# Designing a nanobody against a bacterial DUF3501 domain-containing protein

Target sequence: MKPVDRSELLDYVTYGEQRDEIRTAALRAKSVRRILVGEHFTFLFENRETVRYQIQEMMRAEQIVKEGDIQHELDTYNELIHPRGTLGCTLLIGIDDEAERDEKLRAWIGLNESIYAKMPDGSLVRPTWDPRQVGEGRLSSVQYLTFRLGDEAPTAIGIEMPGAESETELSKSQRDALRRDLTED

Starting nanobody, numbered sequentially: QVQLVESGGGLVQAGGSLRLSCAASGFDFRLSVMAWYRQAPGKEREWVAAIVILVGETRYADSVKGRFTISRDNAKNTVYLQMNSLKPEDTAVYYCNVEPGGFRTPSKNYWGQGTQVTVSA

Structure prediction before any mutation:
């Protein structure tokens, strides 16, 4: 996928006039790009539409009009957009209780090495990540992953780490959405 | 060095509104999870809301859903908590919290000093 361009963004007044329609489409796009695995793990994929929506919502909510500030939002959110055959993924580890979160994030320090995408041919694809984002002794509750998948969407996403082992099969709509994102120029 | 500075607390009547701010520095704001917690006198600190800064995903405690909104301004490295329809049971010290993401700051919880919110009947 190509990054969102500045020319694709509406000013917040024009966006406000079209917001209900844009928001409905964007929320539907987000819903098929959210994959729940086990009790605590949410895998969030983004595309150009969901990124554009998020930027425009921020511009509206904070009344951002200066071109430098708009460019800052573009630069930030375009980090979620990857070339053909590759998807960026945000992993959220949702544990509300502070003590439980601290305990599990320490126990799960090696989580990223246990994540896989199961491909249609049964093979497993492992994500990559910047190793500097994993601290000493404790995992962050947000992890930024990159999956190099080629032109096929995975059939499942899972975790094989003992104590957190779980796998979720993707729906047809989830697979179709990710395949579209993977093959977009 | 991680710094979190809360502001916007005060005294308000039940049914009123307040907006809390948390100015953040010393870590990669964009890659972080930020949250609000609160602690009423004699009670344990409880989670209120969280936001994943980069993607804007939010979560809320059941007791505040529909009344509180967490948001952020990436250009100002600031997180907000808009509190509407305030109740006396919302009276607490509110703390800003961060779990820094990325690679420049240790992955652990950092806390602000807190700001007092008092809701009178």
């Amino acid at each position: 996928m190509k990054p969102v361009d500045r020319s694709e963004l509406l000013d917040y007044v024009t966006y406000g006039e079209q917001r209900d329609e844009i928001r409905t489409a964007a929320l539907r796009a987000k819903s098929v790009r959210r994959i729940l695995v086990g009790e605590h793990f949410t895998f969030l994929f983004e595309n150009r539409e969901t990124v554009r929506y998020q930027i425009q919502e921020m511009m509206r909510a904070e009344q951002i009009v200066k071109e430098g500030d708009i460019q800052h939002e573009l630069d930030t959110y375009n980090e979620l957009i990857h070339p053909r055959g590759t998807l960026g993924c945000t992993l959220l580890i949702g544990i509300d209780d502070e003590a439980e979160r601290d305990e599990k994030l320490r126990a799960w320090i090696g989580l990223n090495e246990s994540i896989y995408a199961k491909m249609p041919d049964g093979s497993l694809v492992r994500p990559t990540w910047d190793p500097r984002q994993v601290g000493e002794g404790r995992l962050s509750s947000v992890q930024y992953l990159t999956f190099r998948l080629g032109d096929e969407a995975p059939t499942a996403i899972g975790i094989e780490m003992p104590g957190a082992e779980s796998e979720t099969e993707l729906s047809k709509s989830q697979r179709d959405a990710l395949r579209r994102d993977l093959t977009e120029d | 060095q991680v710094q979190l500075v809360e502001s916007g607390g005060g005294l308000v009547q039940a049914g009123g509104s307040l907006r809390l701010s948390c100015a953040a520095s010393g870590f990669d704001f964009r890659l972080s999870v930020m949250a609000w917690y609160r602690q009423a006198p004699g009670k344990e600190r409880e989670w209120v809301a969280a936001i994943v800064i980069l993607v804007g995903e939010t979560r809320y405690a059941d007791s505040v859903k529909g009344r509180f909104t967490i948001s952020r301004d990436n250009a100002k490295n600031t997180v907000y908590l808009q509190m509407n329809s305030l109740k006396p049971e919302d009276t607490a010290v509110y703390y800003c919290n961060v779990e820094p993401g990325g690679f420049r700051t240790p992955s652990k919880n950092y806390w602000g000093q807190g700001t007092q919110v008092t809701v009178s009947a």

All structures and binding outcomes here are computed predictions, untested by experiment.

## P100F

What does P100F do in the binder's CDR3? It is predicted to improve binding greatly, and this candidate becomes the incumbent. Proline only grazes target S140, and phenylalanine finds no consistent partner, so direct contacts do not explain the gain. The binder repositions, its R30 leaving target T76 for M58 and E73. Removing proline may let the loop settle differently.

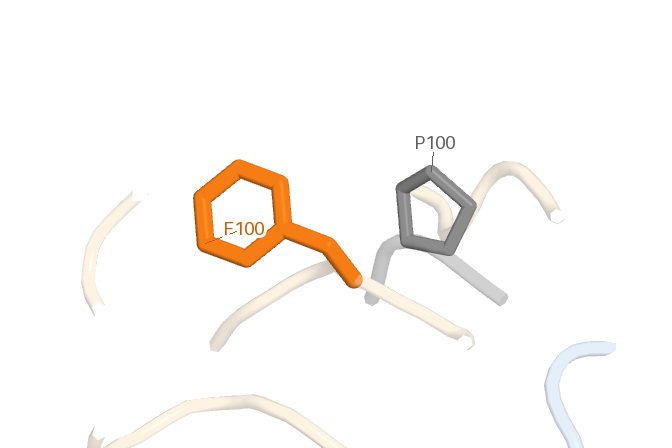
P100F, with no target residue close enough to draw; close-ups show old side chains gray, new ones orange and target residues blue. In every panel, a dashed line is a polar contact in that particular model; a bond that most other predictions lack is treated as absent in the text.

## L31R

Does CDR1 benefit from L31R? The modelled interface deteriorates sharply. Leucine brushes target T76 and Y144, whereas arginine forms a salt bridge with target E79. Elsewhere, however, binder R59 loses its bridge to target D96 and binder E57 leaves target L92, losses that may outweigh the new pairing.

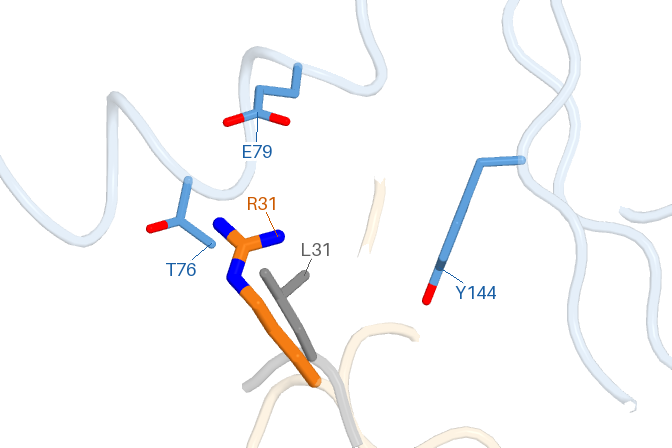
L31R beside target T76, E79 and Y144.

## T105Y

Is there room for T105Y in CDR3? The mutation is predicted to impair binding severely. Threonine lies at the fringe of target R132 and Q133; with tyrosine, the binder cannot be placed reliably, so the cause is unclear.

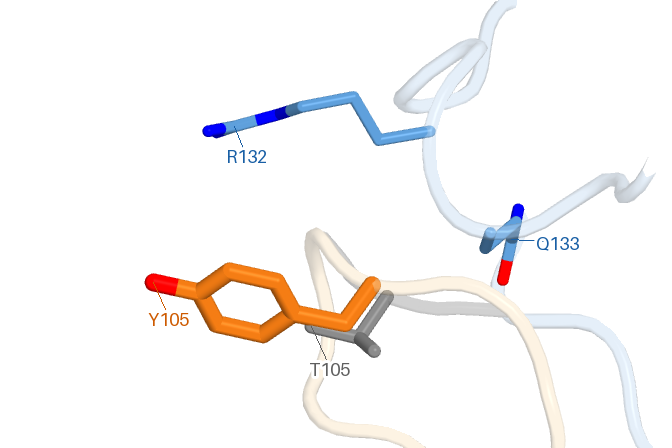
T105Y near target R132 and Q133.

## F103R

Can F103R trade a CDR3 ring for a charge? The modelled interface deteriorates markedly. Phenylalanine rests against target E79 and Y144, and its backbone hydrogen-bonds to target Q133. Arginine bridges to E79 and still meets Y144, but the backbone bond disappears. A flat ring may hold this loop better than a flexible, charged chain.

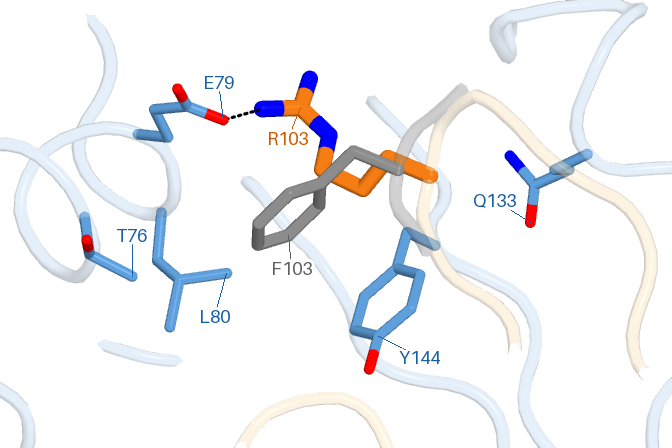
F103R among target T76, E79, L80, Q133 and Y144.

## R30Y and P106L

How do R30Y in CDR1 and P106L in CDR3 fare together? They are predicted to impair binding greatly. Tyrosine keeps arginine's contact with target M58 and hydrogen-bonds to the backbone of target E57, but gives up the salt bridge with target E73. Leucine retains proline's contact with target G135 and adds V134. The lost bridge is a plausible cost, though neither mutation is tested alone.

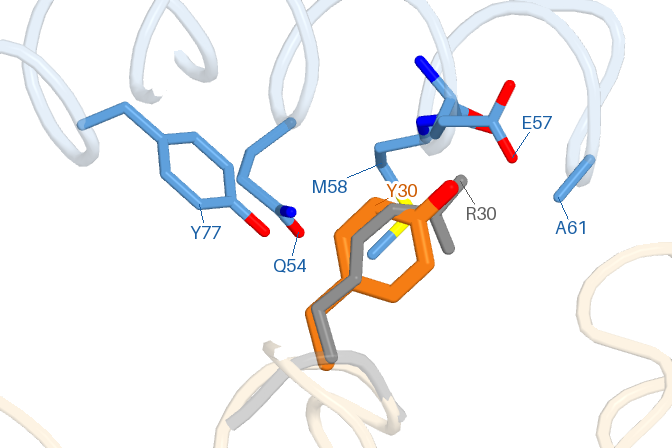
R30Y near target E57 and M58, with the old binder overlaid on the new pose.

## V55Y and P106N

What about V55Y in CDR2 with P106N in CDR3? The modelled interface deteriorates. Valine touches target L44 and bonds through its backbone to target Q54; tyrosine instead hydrogen-bonds to target E46 and T90. Asparagine leaves proline's partner, target G135, and only skims R132. The binder also moves, and the loss cannot be assigned to either mutation.

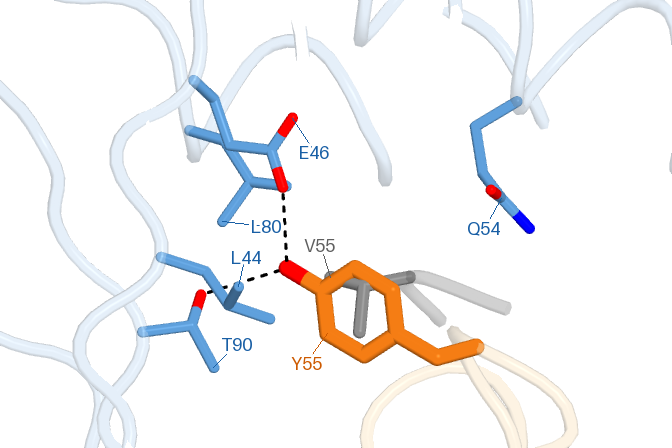
V55Y among target L44, E46, Q54 and T90.

## T105P

How does CDR3 take T105P? Binding is predicted to be heavily impaired, and no dependable binding arrangement emerges. Threonine's faint contacts with target R132 and Q133 explain little. Since both a bulky ring and a backbone-restricting proline fare badly, threonine may support the loop's shape.

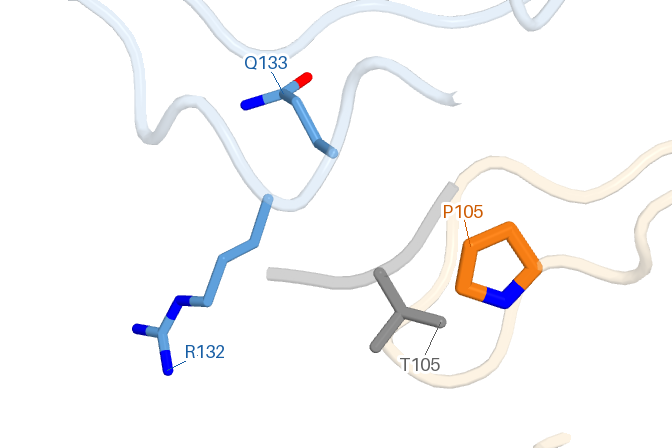
T105P near target R132 and Q133, with the variant overlaid on the earlier pose.

## E99Q

Can E99Q stand in for CDR3's glutamate? It is predicted to impair binding severely, leaving the binder's placement uncertain. Glutamate forms a salt bridge with target R101, lies against S140, and hydrogen-bonds to the side chain and backbone of S141. Glutamine is similar in size but neutral, which suggests that the carboxylate matters.

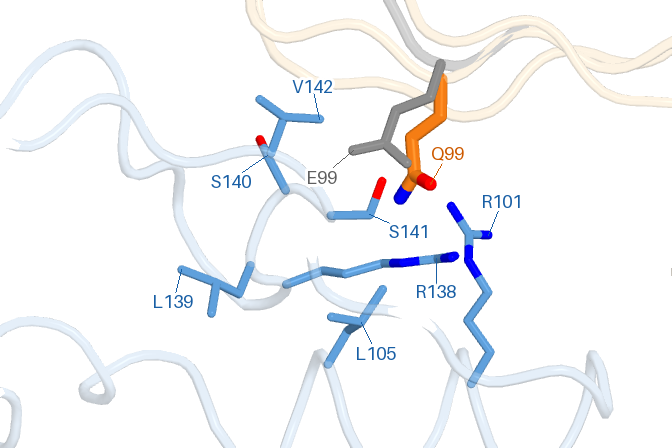
E99Q near target R101, S140 and S141, with the variant overlaid on the earlier pose.

## V52F

What follows from V52F in CDR2? The modelled interface improves, giving a new incumbent that carries P100F and V52F. Valine reaches only target L92, while phenylalanine spans L92 and V142. Both are hydrophobic strand residues, and the larger ring probably shields them from water more fully.

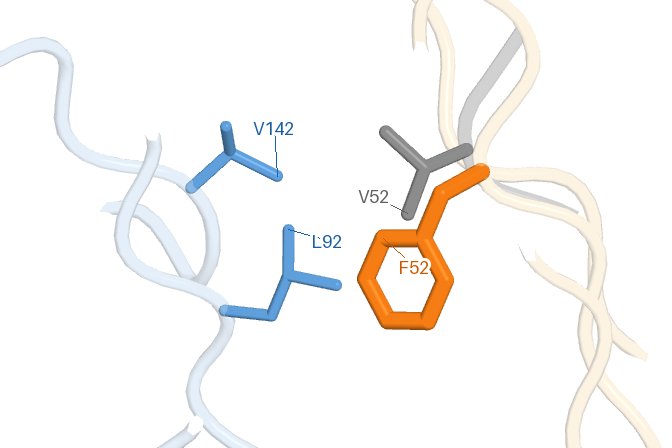
V52F beside target L92 and V142.

## L31R again

Does L31R behave differently with binder F52 present? It is again predicted to impair binding greatly. Leucine lightly touches target T76 and Y144; arginine only skims T76 and makes no salt bridge. Binder W47 also loses a backbone hydrogen bond with target D96, and binder L54 leaves target L80.

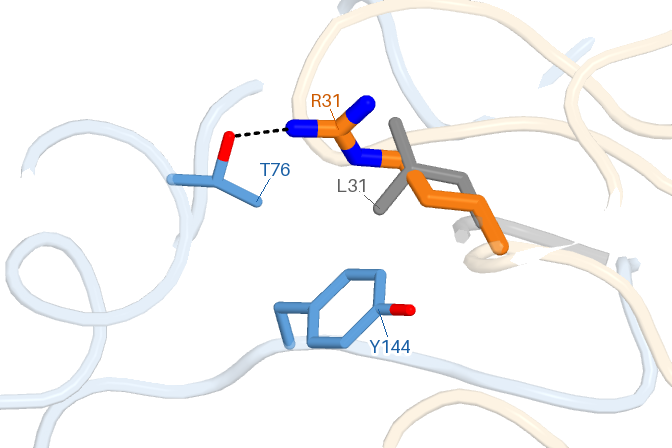
L31R near target T76 and Y144.

## L31R and N109D

And if L31R comes with N109D in CDR3? The modelled interface improves greatly, and both mutations enter the incumbent. Binder N109 hydrogen-bonds to target R101; aspartate forms salt bridges with R101 and R138, despite the nearby acidic E98 and D102. The binder resettles, and its R31 goes beyond leucine's light touch, bridging to target E79, leaning on Y144 and bonding to it through the backbone.

Since L31R alone fares badly on the same background, N109D makes the difference, perhaps by favoring a position that suits R31. Whether N109D would suffice alone is untested.

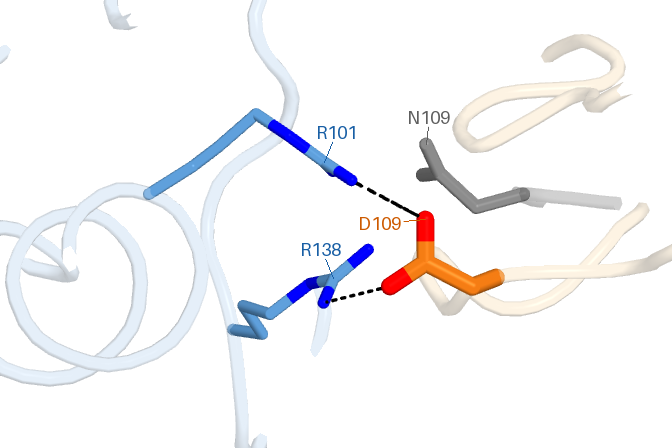
N109D beside target R101 and R138.

## F100A

What happens when F100A shrinks this CDR3 side chain? The modelled interface deteriorates. In the incumbent, phenylalanine now nestles against target Q133, S140 and V142, while alanine keeps no lasting contact. Binder F103 also leaves target D130, suggesting that the ring both fills space and supports the loop.

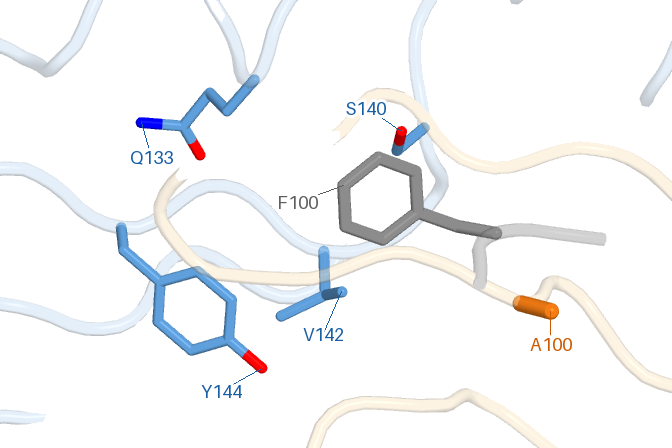
F100A near target Q133, S140, V142 and Y144.

## F52L and R59G

How does CDR2 respond to F52L with R59G? The pair is predicted to impair binding substantially. Leucine keeps the ring's contacts with target L92 and V142, exchanging S141 for T90. Glycine loses arginine's contact with target G94 and its salt bridge to D96. That looks the likelier cost, but this candidate cannot separate the mutations.

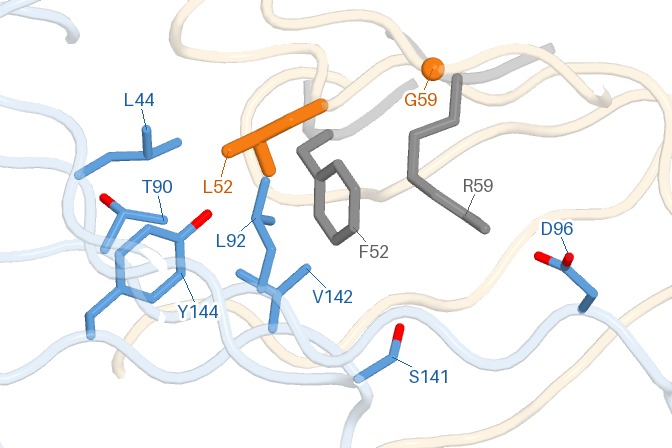
F52L and R59G near target T90, L92, D96, S141 and V142.

## K108E

Would reversing a CDR3 charge through K108E help? The modelled interface deteriorates steeply. Lysine only brushes target R138, and glutamate, though opposite in charge to that arginine, finds no stable partner. Binder R31 loses its backbone bond to target Y144, and binder F100 leaves target Q133. Local contacts do not explain these wider losses.

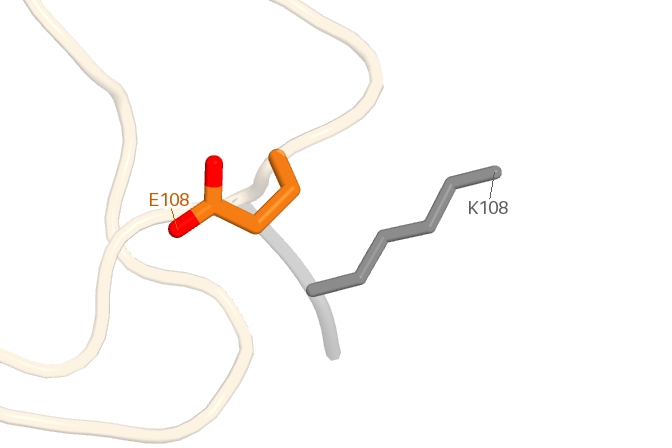
K108E, with the old binder overlaid on the new pose and no target residue close enough to draw.

## D109E

Does D109E, which lengthens the CDR3 acid, change anything? It is predicted to impair binding greatly. Glutamate keeps the bridges to target R101 and R138 and even avoids the nearby acids. Yet the binder moves: its R30 leaves target H72 and T76, and its R31 loses the backbone bond to target Y144. Aspartate's shorter reach may hold the rest of the interface in register.

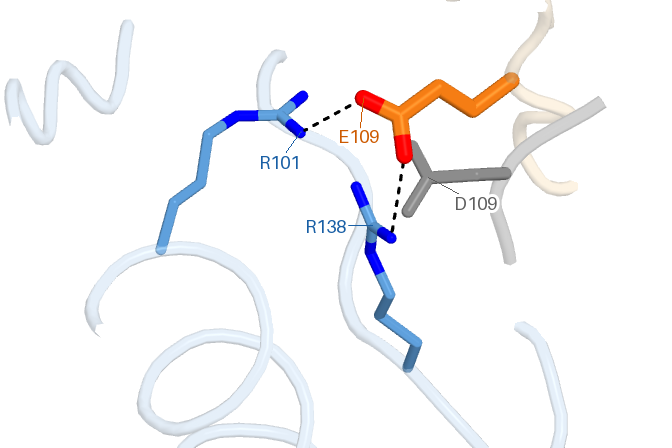
D109E beside target R101 and R138.

## F100Q

Can F100Q serve in CDR3? The modelled interface deteriorates sharply. Glutamine maintains none of the ring's contacts with target Q133, S140 and V142, and binder R30 leaves target H72 and T76. As with alanine, the site seems to miss a broad nonpolar surface.

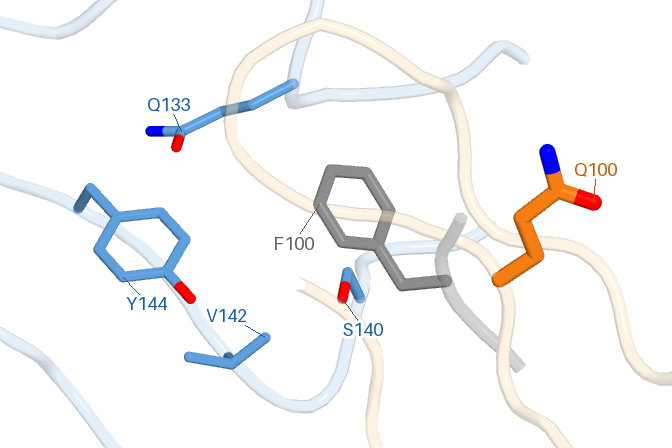
F100Q near target Q133, S140, V142 and Y144.

## The resulting design

The best design carries L31R, V52F, P100F and N109D. Its interface is confidently modelled, and it is predicted to bind far better than the starting nanobody.

Final sequence: QVQLVESGGGLVQAGGSLRLSCAASGFDFRRSVMAWYRQAPGKEREWVAAIFILVGETRYADSVKGRFTISRDNAKNTVYLQMNSLKPEDTAVYYCNVEFGGFRTPSKDYWGQGTQVTVSA

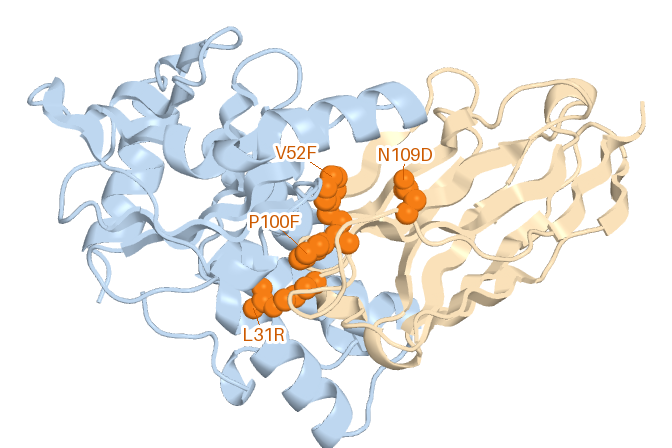
The final complex, target pale blue and binder pale orange, with side chains that differ from the start as orange spheres.

## What this target wants

The predictions favor aromatic rings over the target's strands and adjoining loops: binder F52 on L92 and V142, binder F100 on Q133, S140 and V142, and binder F103 beside Y144.

They also favor carefully placed acids. Binder E99 holds target S141, and the short D109 pairs with target R101 and R138. Binder arginines meet the target's acids, R30 with E73, R31 with E79 and R59 with D96. The evidence for these comes from paired mutations, and R31 is favored only alongside D109.

The predictions argue against neutralizing binder E99, lengthening D109, reversing the charge of K108, putting tyrosine or proline at 105, or giving up the rings at 100 and 103. Above all, they favor a salt bridge only when the surrounding interface holds together.